Nanobody variants against bacterial cytidine deaminase

Target, bacterial cytidine deaminase: MTDFDKQALLDAASAARGSAYAPYSKFRVGAALLARDGRVFLGANVENAAYGSTICAERVALPAAVVAGARDFVALAVVGDGDGPVTPCGACRQVLFEFCPQLIVLAGGADGSSRRYLLGADLLPDGFGPIRLNEGQ

Starting nanobody, numbered sequentially along the chain: EVQLVESGGGVVQPGGSLRLSCAASGFTFRFYAMYWYRQAAGIERELIAIIIDPGITRYVDSVKGRFTISRDNSENTMYLQMNSLRAEDTGLYYCATFAAIGDLIKMVWGQGTLVTVSS

All structures and binding outcomes described here were computed, and none was measured.

The first design, D103L in CDR3, was predicted to bind more weakly than the starting nanobody and was dropped. D103 had only grazed the target's T2, and the leucine variant could not be placed reliably on the target. So light a contact did not explain the loss.

The I105Y variant was also expected to bind less avidly than the start, so I105 stayed. This CDR3 isoleucine nestled among the target's T2, L34, R36 and V74, while its backbone hydrogen-bonded to that of target D3 and F4. No dependable complex emerged with tyrosine, whose ring was probably too large for the site.

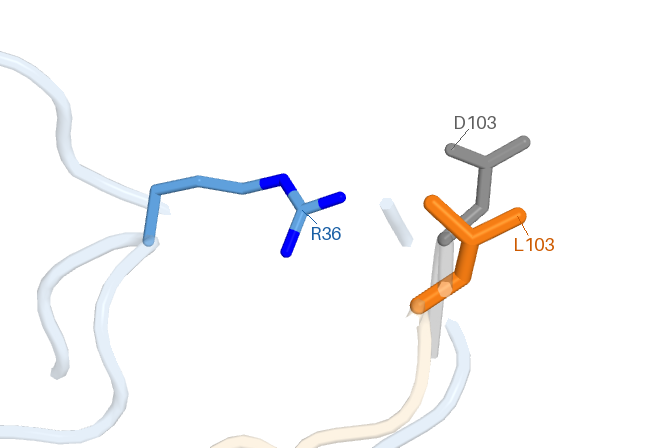
Binder substitution D103L is shown near target R36, with the old side chain in gray, the new one in orange and the target in blue. In every panel, a dashed line is a polar contact in that particular model; some don't hold up in repeat predictions, and the text doesn't count them.



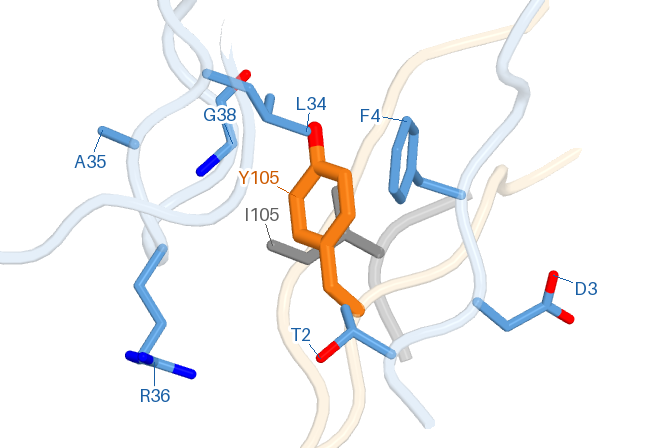
Binder substitution I105Y is shown among target T2, D3, F4, L34 and R36.

Introduced into the starting nanobody, R58H/L104S produced a large predicted gain in binding and became the best design so far. In CDR2, R58 had merely brushed target A15, whereas H58 lay against target A16 and L42 and hydrogen-bonded to S19. In CDR3, S104 sat more closely against target D3 than leucine had. Elsewhere, binder I50 met target L42, binder D61 formed a salt bridge with target R28, and binder K64 hydrogen-bonded to the backbone of target G18. The compact histidine may have let this face of the nanobody settle closer, but neither substitution was tested alone, so the credit belonged to the pair.

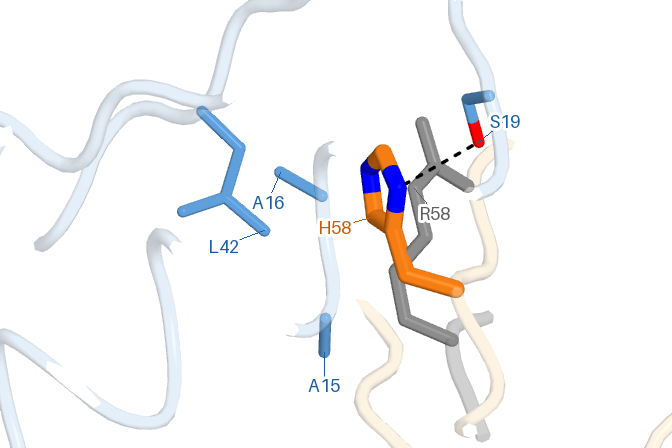
Binder substitution R58H is shown with target A15, A16, S19 and L42.

With Y59F, the nanobody was predicted to bind much like the best design so far, and the substitution was not kept. Y59 in CDR2 lay just within reach of target A15, and phenylalanine made no lasting contact. The hydroxyl apparently contributed little.

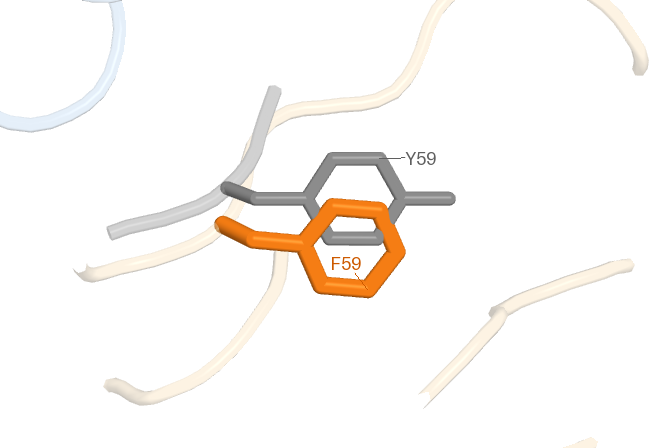
Binder substitution Y59F is shown with no target residue near enough to draw.

For M107H, the prediction was much weaker binding than the best design so far. M107 in CDR3 had hydrogen-bonded through its backbone to target D5, and the histidine variant had no reliable binding position. Histidine offers the same backbone groups, so the likelier problem was a rigid, polar ring replacing a flexible, nonpolar side chain. Methionine was retained.

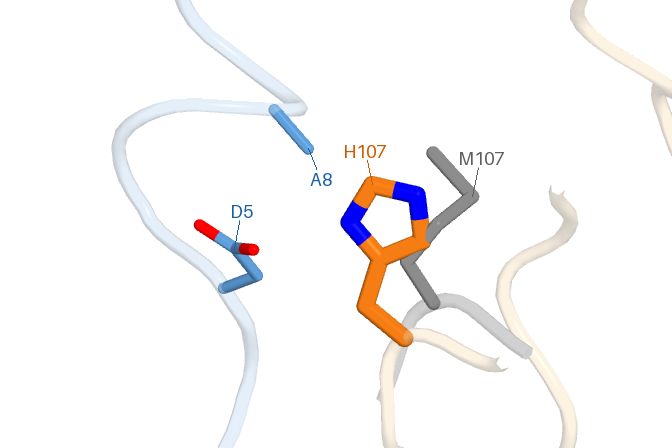
Binder substitution M107H is shown beside target D5 and A8.

The S104R variant was expected to bind about as well as the best design so far. Arginine preserved the contact with target D3 and added a salt bridge to it, and binder A100 came against target D37. The charge pair may have repaid only the cost of desolvating and ordering a long side chain. Serine was carried forward.

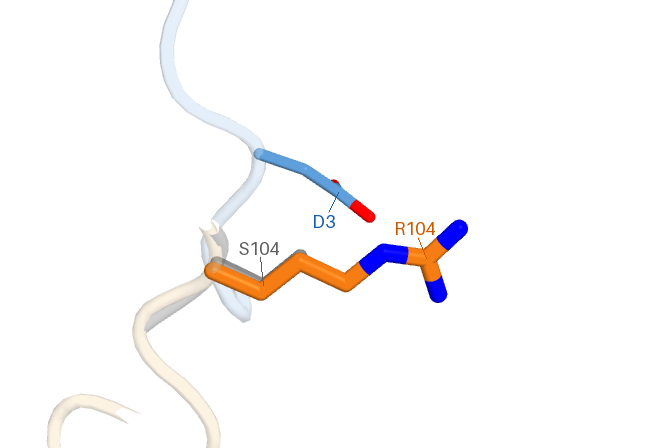
Binder substitution S104R is shown beside target D3.

Placed in the best design so far, F31D produced no net change in predicted binding and was set aside. Phenylalanine and aspartate at this CDR1 position both only skimmed target R39. An opposite charge near the arginine seemed to offer nothing without closer contact.

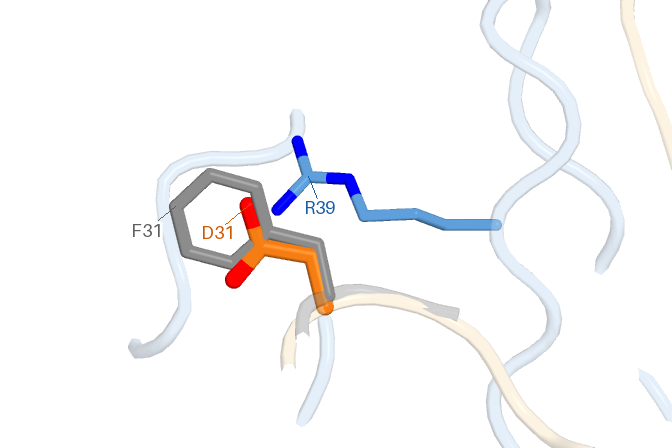
Binder substitution F31D is shown near target R39.

With Y35D, the nanobody was predicted to bind far more loosely than the best design so far, and Y35 stayed. This CDR1 tyrosine had made only glancing contact with target A12 and V40, yet the variant gave no trustworthy complex. A plausible cause was the cost of burying a negative charge beside those nonpolar residues.

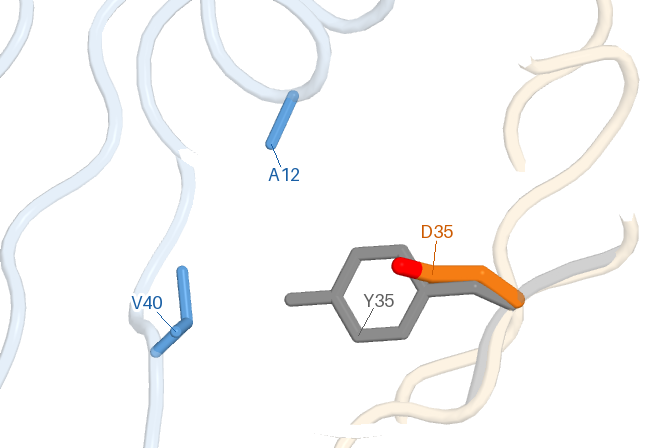
Binder substitution Y35D is shown with target A12 and V40.

The prediction for I50S/M107A was greatly weakened binding relative to the best design so far, and neither substitution was kept. I50 in CDR2 had covered target A12, A15 and L42, and the backbone of binder M107 had bonded to target D5. The variant could not be positioned with any certainty. Both changes removed nonpolar bulk, which probably mattered, but this design did not separate their effects.

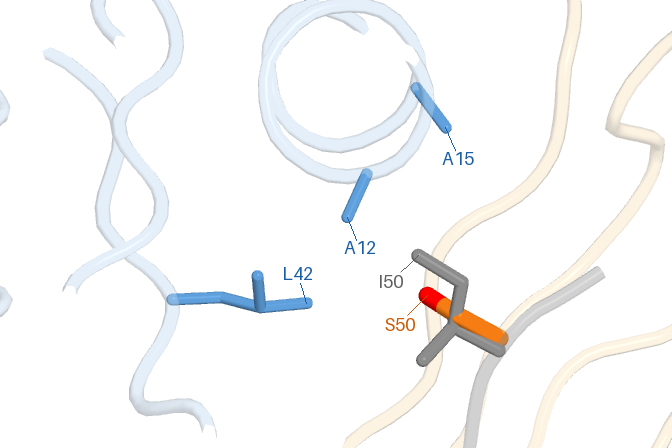
Binder substitution I50S is shown with target A12, A15 and L42.

The Y35N/F98H variant was expected to bind about as avidly as the best design so far and was not adopted. Binder N35 had no persistent target contact. In CDR3, H98 retained the phenylalanine's contacts with target L34, G38 and V40 but lost A8 and L9. Target D5 lost its hydrogen bonds to binder I105 and M107 and its salt bridge to K106, while binder H58, A100 and M107 gained packing against target A15, D37 and D5, respectively. These shifts may have cancelled out. The tolerance of neutral asparagine, at least alongside H98, suggested that Y35D had suffered more from its charge than from losing the ring.

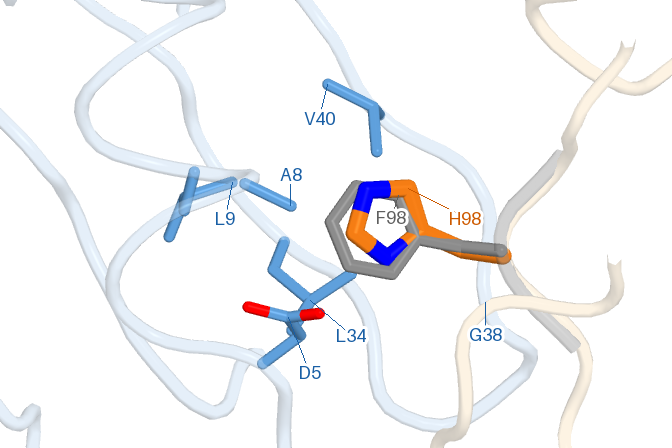
Binder substitution F98H is shown among target A8, L9, L34, G38 and V40.

Introduced into the best design so far, F31I produced a predicted gain in binding and was carried forward. Isoleucine rested against target R39, which phenylalanine and aspartate had hardly reached. Its branched shape may have fitted the aliphatic part of the arginine better than either a flat ring or a short acid.

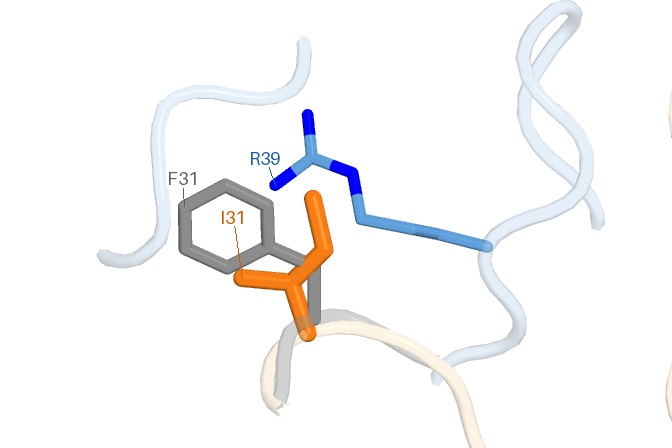
Binder substitution F31I is shown beside target R39.

With A33L/A100Y, the nanobody was predicted to bind more loosely than the best design so far, which now included I31. Both alanines had been marginal contacts. L33 in CDR1 pressed against target V40 and L42, and Y100 in CDR3 lay along target R36 and hydrogen-bonded to it. Binder Y35 also gained packing and a hydrogen bond with target A8. However, binder I50 and H58 both lost target L42, and H58 gave up its hydrogen bond to target S19 while picking up A15. The added bulk may have displaced CDR2, and the pair was dropped.

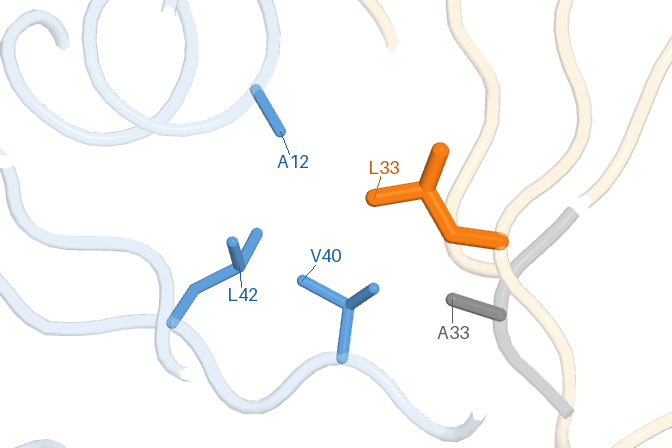
Binder substitution A33L is shown with target A12, V40 and L42.

For Y59M, predicted binding was essentially unchanged from the best design so far, and tyrosine stayed. Methionine, like tyrosine, only brushed target A15. Together with Y59F, this suggested that the side chain had little role at the interface.

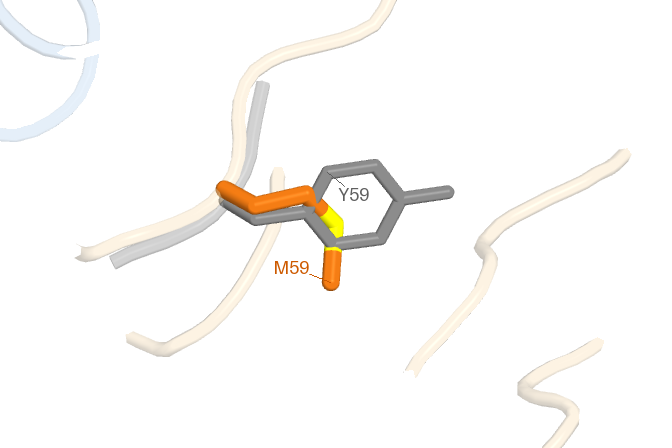
Binder substitution Y59M is shown with no target residue close enough to include.

The I31D/M107A variant was expected to bind far less avidly than the best design so far and was discarded. It altered the residues that met target R39 and D5, and no convincing complex was obtained. I31D presumably gave back the gain from isoleucine. Yet this design differed from the tolerated F31D variant only by M107A, which pointed to the missing methionine side chain for the rest of the loss.

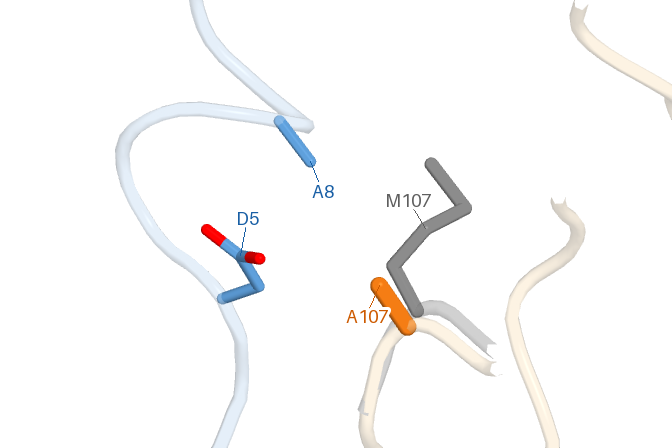
Binder substitution M107A is shown beside target D5 and A8.

Added to the best design so far, I52T produced a gain in predicted binding and was kept. Both side chains at this CDR2 position lay against target L42, so the contacts did not explain the improvement. The smaller, more polar threonine may have kept that contact with less crowding.

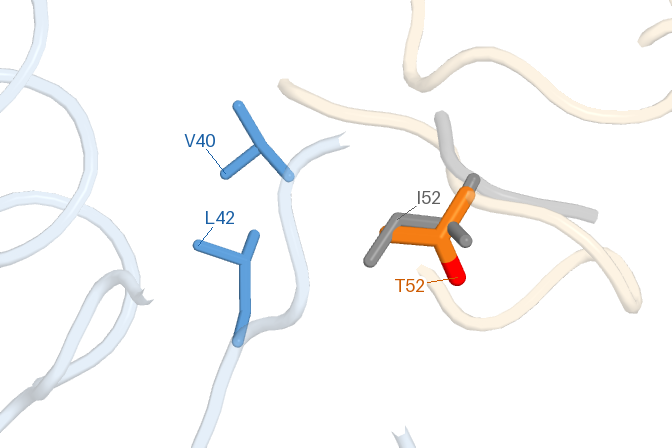
Binder substitution I52T is shown with target V40 and L42.

The best design overall was F31I/I52T/R58H/L104S, with a confidently modelled interface and far better predicted binding than the start.

Its sequence: EVQLVESGGGVVQPGGSLRLSCAASGFTFRIYAMYWYRQAAGIERELIAIITDPGITHYVDSVKGRFTISRDNSENTMYLQMNSLRAEDTGLYYCATFAAIGDSIKMVWGQGTLVTVSS

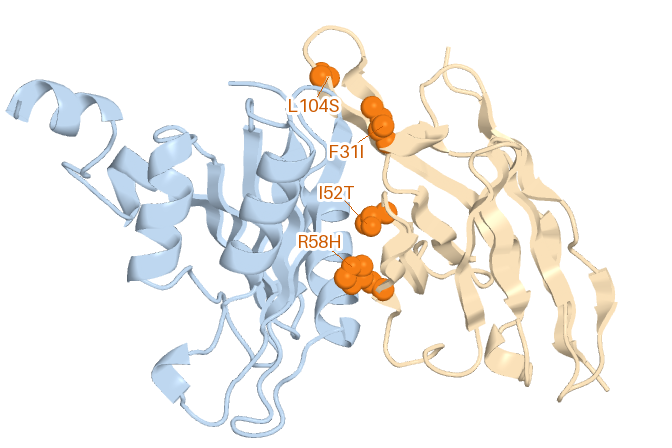
The final complex is shown with the target in pale blue, the binder in pale orange and the side chains that differ from the start as orange spheres.

Overall, the predictions favored a binder that covered the target's nonpolar helix and strand residues with closely fitting side chains. In CDR3, that meant an aliphatic I105 against target L34 and V74, a flexible M107 by target D5 and A8, and a ring at position 98 over target L34, G38 and V40. Backbone hydrogen bonds and the positive charge of binder K106 tied this loop to target D3 and D5, while position 104 accepted serine or arginine.

In CDR2, the favored arrangement was a nonpolar I50, a small T52 and a compact H58 around target L42, with the histidine bonded to target S19. In CDR1 it was a branched I31 on target R39, beside binder Y32 bonded to the backbone of target D37. The predictions disfavored an acid at binder position 35, leucine at 103, tyrosine at 105, histidine or alanine at 107, and enlarging positions 33 and 100 together, which added local contacts at the expense of those made by CDR2.